User: The target is a non-specific serine/threonine protein kinase from Asteraceae, possibly just one domain of it.

Target sequence: MVSSTSNSHIISLCTFLVCCYCYSCSAKDTITRGEFINDGDNYLESPGKKFRMGFFPHGNTTELRRYVGIWYTMDPKTIVWVGNRDKPVLDYTGVITVAEDGNFKVLNKDASVYFSTTTGNIAHYYINRRKFLYK

Starting minibinder: MYALLAMYPDGDKEKLRLADFDTGKELLEYLKELLKPYTGESPEVSSDDVTAEDVAQYLKDFVKNYPDAAKNFTIGTFPIVN

Co-folded model of the target and the binder:
Amino acid sequence: MVSSTSNSHIISLCTFLVCCYCYSCSAKDTITRGEFINDGDNYLESPGKKFRMGFFPHGNTTELRRYVGIWYTMDPKTIVWVGNRDKPVLDYTGVITVAEDGNFKVLNKDASVYFSTTTGNIAHYYINRRKFLYK
Amino acid sequence: MYALLAMYPDGDKEKLRLADFDTGKELLEYLKELLKPYTGESPEVSSDDVTAEDVAQYLKDFVKNYPDAAKNFTIGTFPIVN
């Protein structure tokens, strides 16, 4: 009976499982055209793990307002940037996507646009003051 | 410290990436490497005192000097000071 063959298969499976676990623990820092990030506990995370981008709430609990922005990983209440500052998504159906026109967009389930970059615009420069629109 | 949100071509598909950098020098070196296929510039940055305004000016110059290529990028930099 081939016991050395069985040991080799067991070792290979353990190695594969460890690699899968390590890989699956990594948050994404990138989405590709046609991919999306749904509202919920989903986010992009920068490689140094210092920033996250995703959906967050603002305002009182009786008014559902969902914003997309960038925040510090270690202090999520510190918002760096907000995309749809003037047009919050009013439910949990929002998505972040790179649309077929090549622009970053915040949409809802009806494909209504809450934020979009402009196709062909390059090099946006954002000033370093944290600003979040209350109400 | 800087956050970067960039949309750029990578092969046949555009990508959206969130990144972080400790210094303006590191950010500028990253941007130079990203744009090197169009500019031909070395990404090395000799100055350690790279400001947010220096980065913004580099990107403005890229748009001015390479307008056809620049149409394929959207880049937001977020300098974090305190």

Reply: All structures and binding outcomes here are predictions, with no affinity measurements behind them.

User: What does L16I do, in the binder's second strand?

Reply: L16I is expected to give a weaker binder, so the starting design remains the incumbent. Both side chains contact target I31, V98 and F104, and the backbone hydrogen bond to I31 survives, though binder K13 loses target T32. Isoleucine branches closer to the backbone and may fit this hydrophobic patch less comfortably, but the contacts reveal little.

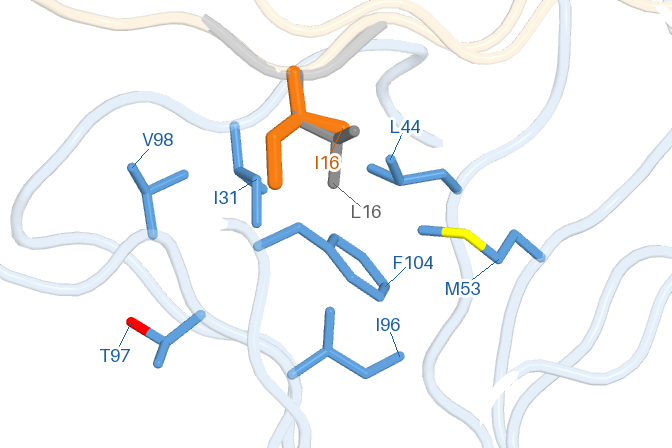
L16I near target I31, V98 and F104, with the old side chain gray, the new one orange and target residues blue. Only one of the repeated predictions is pictured each time, with dashes for its possible hydrogen bonds; the text counts only contacts that most of the models share.

User: What about N82W, at the binder's C-terminus?

Reply: Predicted binding is about the same, and the change is dropped. N82 has no steady partner. The tryptophan reaches target Y72, but binder I80 loses that same ring, so one contact may simply replace another.

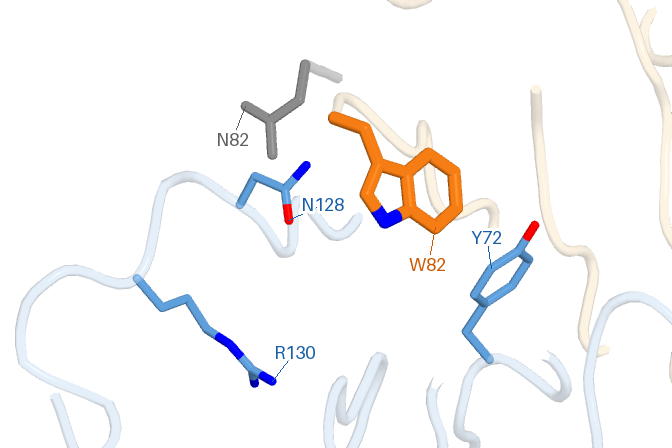
N82W with target Y72, N128 and R130.

User: And M1T, at the other end?

Reply: A weaker binder is expected, so methionine stays. It lies against target K50, F51 and Y72, whereas threonine keeps only F51. The long, flexible side chain probably covers surface that a short, polar one cannot.

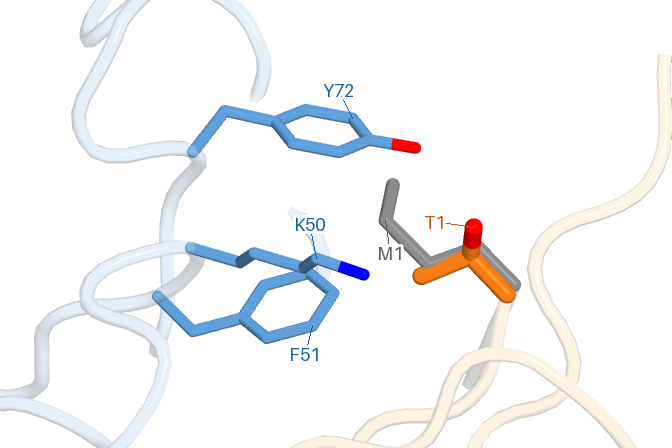
M1T with target K50, F51 and Y72.

User: How does M7V fare, in the first strand?

Reply: This is expected to be a stronger binder, and it becomes the incumbent. M7 rests against target N103 and F104, while valine only grazes G102 and F104. Elsewhere, binder K13 gains target R33 and binder L16 gains target L44. The smaller, strand-favoring residue may let its neighbors settle closer, since its own contacts do not explain the gain.

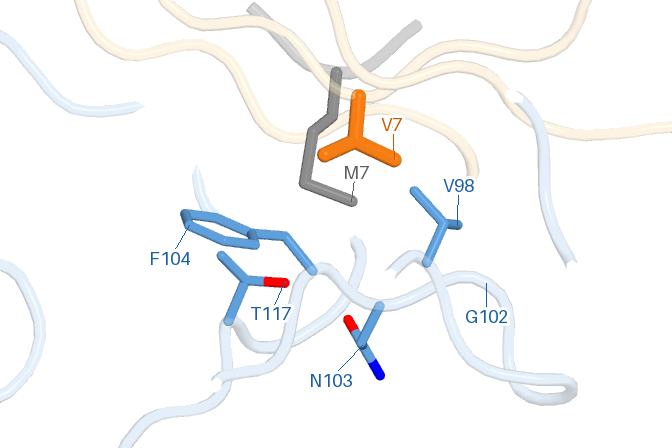
M7V with target V98, G102, N103 and F104.

User: What happens with V81I, in the binder's tail?

Reply: Expected binding is essentially unchanged, so valine stays. It brushes target Y126 and I127, and isoleucine brushes only I127. The extra carbon seems to find nothing to fill.

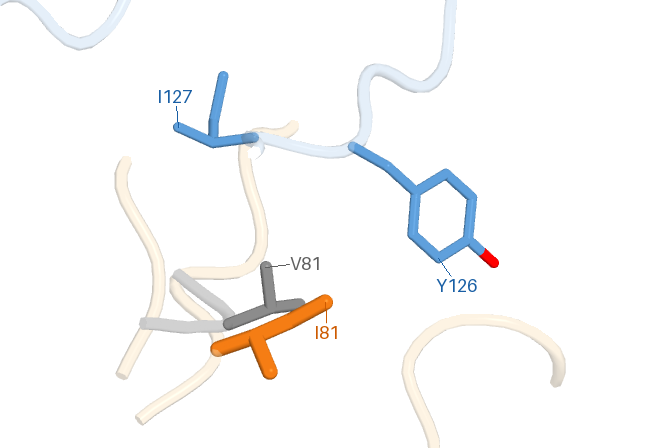
V81I with target Y126 and I127.

User: And L18I+D22E, in the second strand and the following loop?

Reply: The pair is predicted to bind about as well as the incumbent and is not kept. I18 retains the backbone bond to target D29 and contacts with L44, E45, S46 and R52, trading F51 and I70 for M53. E22 only skims target K50, with which D22 forms a salt bridge. Binder L16, A56 and T74 also shed contacts, yet these losses carry no evident cost.

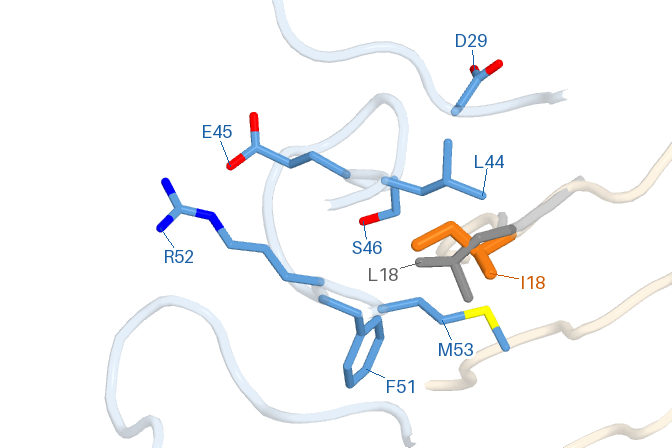
L18I with target D29, L44, F51, R52 and M53.

User: What of F62W+A70Q, in the binder's second and third helices?

Reply: Together they are expected to make a weaker binder and are discarded. W62 meets target I122 more fully than F62 does, and Q70, like alanine, only grazes target G120. Binder L16 loses target V98. The larger side chains might disturb the helices, but the contacts neither explain the decline nor single out either change.

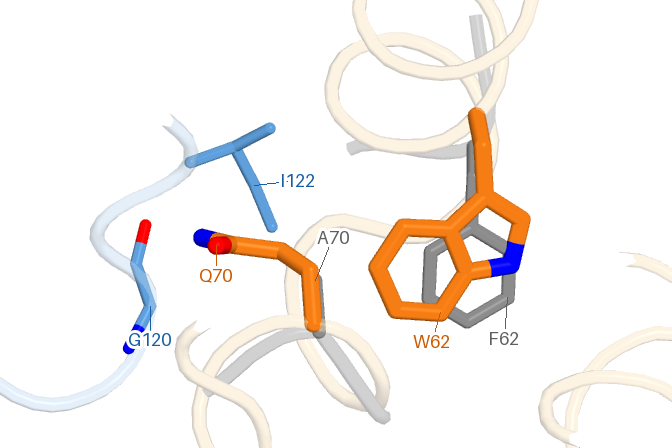
F62W+A70Q with target G120 and I122.

User: What does D20W do, in the second strand?

Reply: It is expected to be a far weaker binder, so aspartate stays. D20 hydrogen-bonds to target S46 and to the backbone of G48, K49 and K50, a loop well suited to a small carboxylate. Tryptophan still touches K50 and F51 but replaces that network with a bond to the P47 backbone. The salt bridge from binder D22 to target K50 also goes, as do contacts from binder K13 and K15. Bulk apparently cannot substitute for those polar bonds.

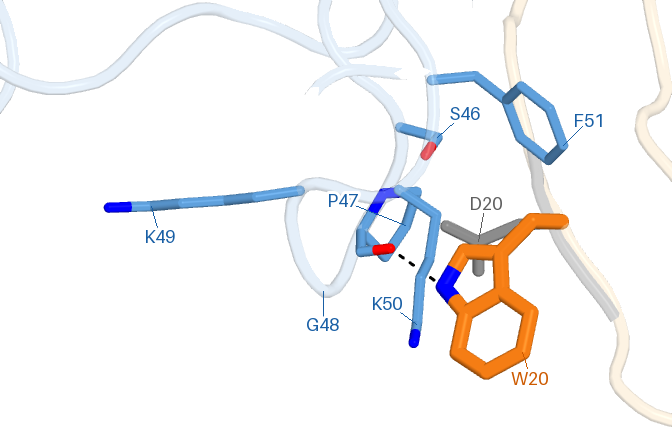
D20W with the target segment S46 to F51.

User: And F73Y, in the third strand?

Reply: No real difference in binding is predicted, and F73 is retained. Its backbone bond to target G120 disappears, and tyrosine makes only glancing contact with A123. Binder A56 and T77 lose target H124, and binder L59 loses I122. The contacts do not show why this is tolerated.

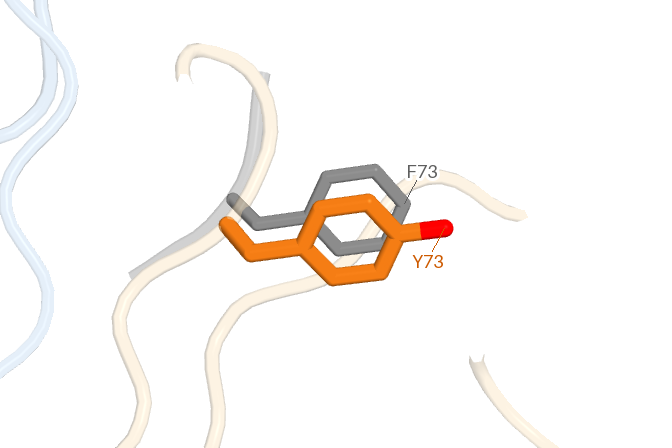
F73Y, with no target residue close enough to be drawn.

User: How about K71N, in the third helix?

Reply: The expected strength stays level, and the incumbent stands. The backbone bond from K71 to target G120 gives way to light contact with T119 and G120, and binder T77 loses its hydrogen bond to target H124. These bonds appear dispensable in this design.

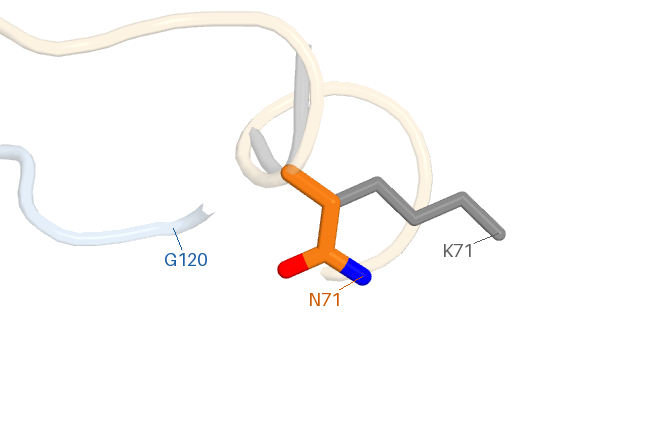
K71N near target G120, with the old binder laid onto the new pose.

User: What about E14V+E53R, in the second strand and second helix?

Reply: Neither a stronger nor a weaker binder is expected, so both are left behind. V14 gives up the salt bridge to target R33 but keeps the backbone bond to it, still touches G102 and adds V98. R53 loses the faint contact of E53 with target Y126, and binder K13 loses R33. New hydrophobic contact may offset the lost charge pair.

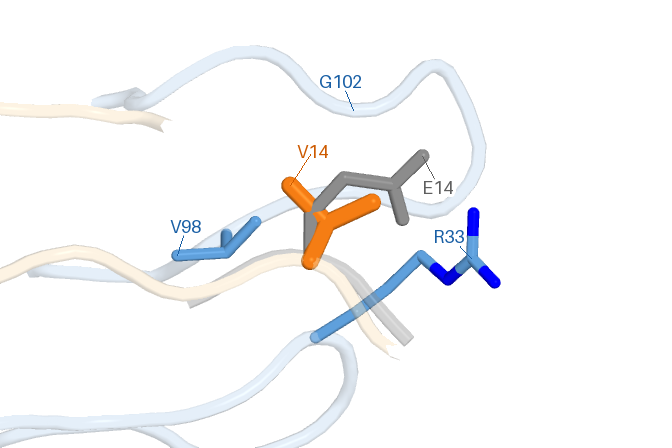
E14V with target R33, V98 and G102.

User: And G76F+I80V, in the third strand and the tail?

Reply: This pair is expected to produce a stronger binder, and both changes enter the incumbent. Glycine hardly reaches target A123 and Y125, whereas F76 nestles among W81, T117, N121, A123 and Y125. Binder position 80 moves from target F51, Y72 and V80 to I127 and R129, and binder F78 loses target V80. New backbone bonds join binder P79 to target I127, and binder V81 to I127 and R129. Filling an aromatic hollow and extending the strand pairing could both help, but neither change is tested alone.

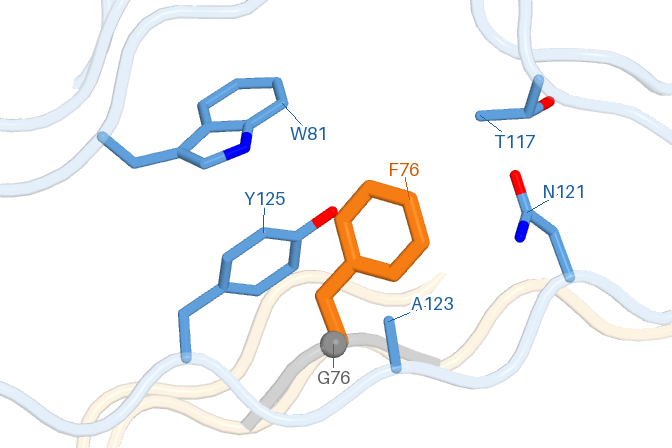
G76F with target W81, T117, N121, A123 and Y125.

User: What does P79H do, in that same strand?

Reply: Binding is predicted to be much the same, so proline remains. Histidine keeps the contact with target Y126 and the backbone bond to I127, and adds one to Y125, plausibly through the amide hydrogen that proline lacks. Gains elsewhere come with losses, including binder M1 from target K50 and binder L5 from F104, so the effects may cancel.

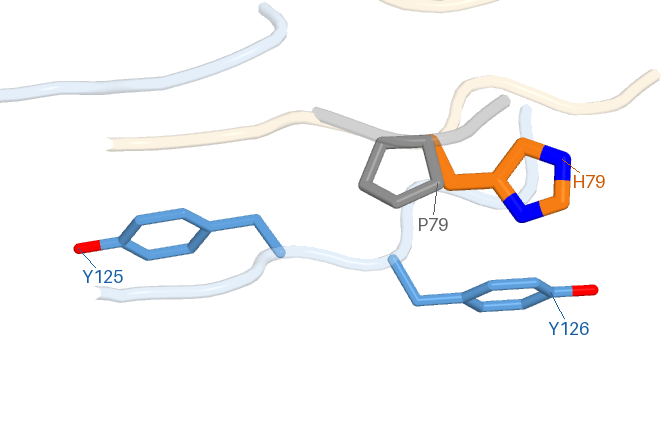
P79H with target Y125 and Y126.

User: How does L18Q fare, in the second strand?

Reply: The prediction is a weaker binder, and leucine stays. Glutamine preserves the backbone bond to target D29 and contacts with F51 and R52, but swaps close packing against L44, E45 and S46 for a hydrogen bond to the L44 backbone. Binder R17 gains target T30, while binder V81 loses its bond to R129. Since isoleucine is tolerated alongside D22E, this site seems to prefer a nonpolar side chain.

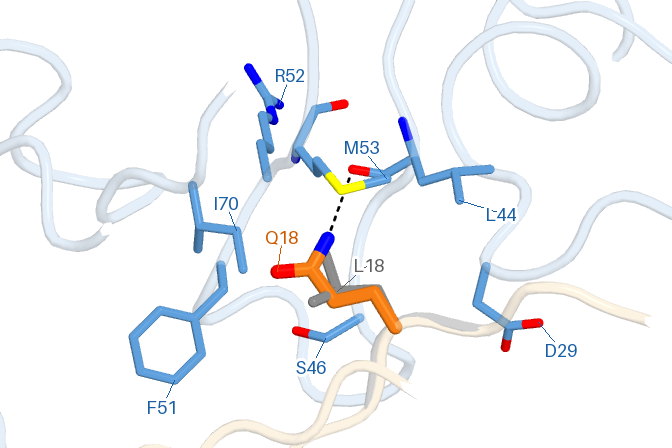
L18Q with target D29, L44, S46, F51 and R52.

User: And D20H+K71Y, in the second strand and third helix?

Reply: These are expected to give a weaker binder, and neither is kept. H20 touches target K50 and F51 but loses all of aspartate's hydrogen bonds to the loop, and the salt bridge from binder D22 disappears. Y71 leans on target N121, where lysine only skims T119 and G120. Binder P79 and V80 also lose target I127. The resemblance to D20W points toward position 20, though K71Y may contribute.

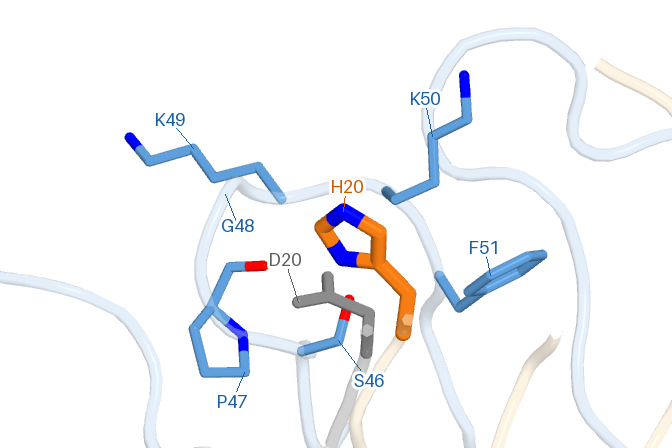
D20H with the target segment S46 to F51.

User: What about L16F+I75A, in the second and third strands?

Reply: A far weaker binder is expected, and the incumbent is unchanged. F16 adds target M53 and V98 to leucine's I31, L44 and F104, and A75 keeps the backbone bonds to target N121 and A123. However, binder L5 loses target F104, and binder F73 and V81 lose backbone bonds to N121 and R129. Phenylalanine may crowd the patch, or alanine may undermine the binder's own packing; this step cannot separate the two.

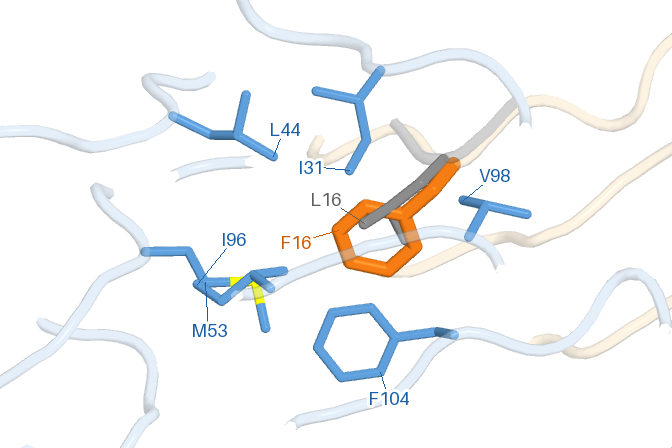
L16F with target I31, L44, M53, V98 and F104.

User: Which design is best overall?

Reply: The one carrying M7V+G76F+I80V is expected to be a far stronger binder than the start, and its interface is predicted with confidence.

Final sequence: MYALLAVYPDGDKEKLRLADFDTGKELLEYLKELLKPYTGESPEVSSDDVTAEDVAQYLKDFVKNYPDAAKNFTIFTFPVVN

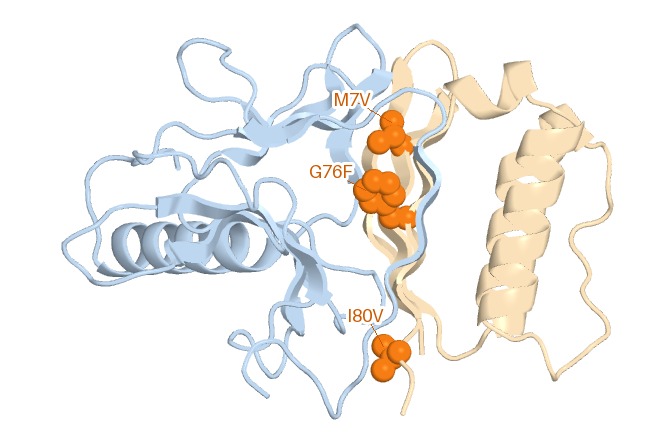
The final complex, with the target pale blue, the binder pale orange and the side chains that differ from the start as orange spheres.

User: What does this target want from a binder?

Reply: The predictions favor backbone pairing along two stretches: binder E14, L16 and L18 with target R33, I31 and D29, and binder F73 through V81 with target G120 through R129.

Between them, they favor nonpolar side chains of fitting size. Binder L5 and F78 cover target I70 and W81, L16 sits against I31, L44 and F104, and a branched hydrophobic residue at 18 lies beside L44 and R52. Methionine suits binder position 1 and the smaller valine suits 7. Phenylalanine at 76, against target W81 and Y125, is favored together with valine at 80. The clearest polar preference is binder D20, bonded into the target's S46 to K50 loop.

They argue against bulky rings at binder position 20, glutamine at 18, threonine at 1, isoleucine at 16, and the pairs L16F+I75A and F62W+A70Q. Extra contact alone, as at position 82, brings no predicted gain in binding.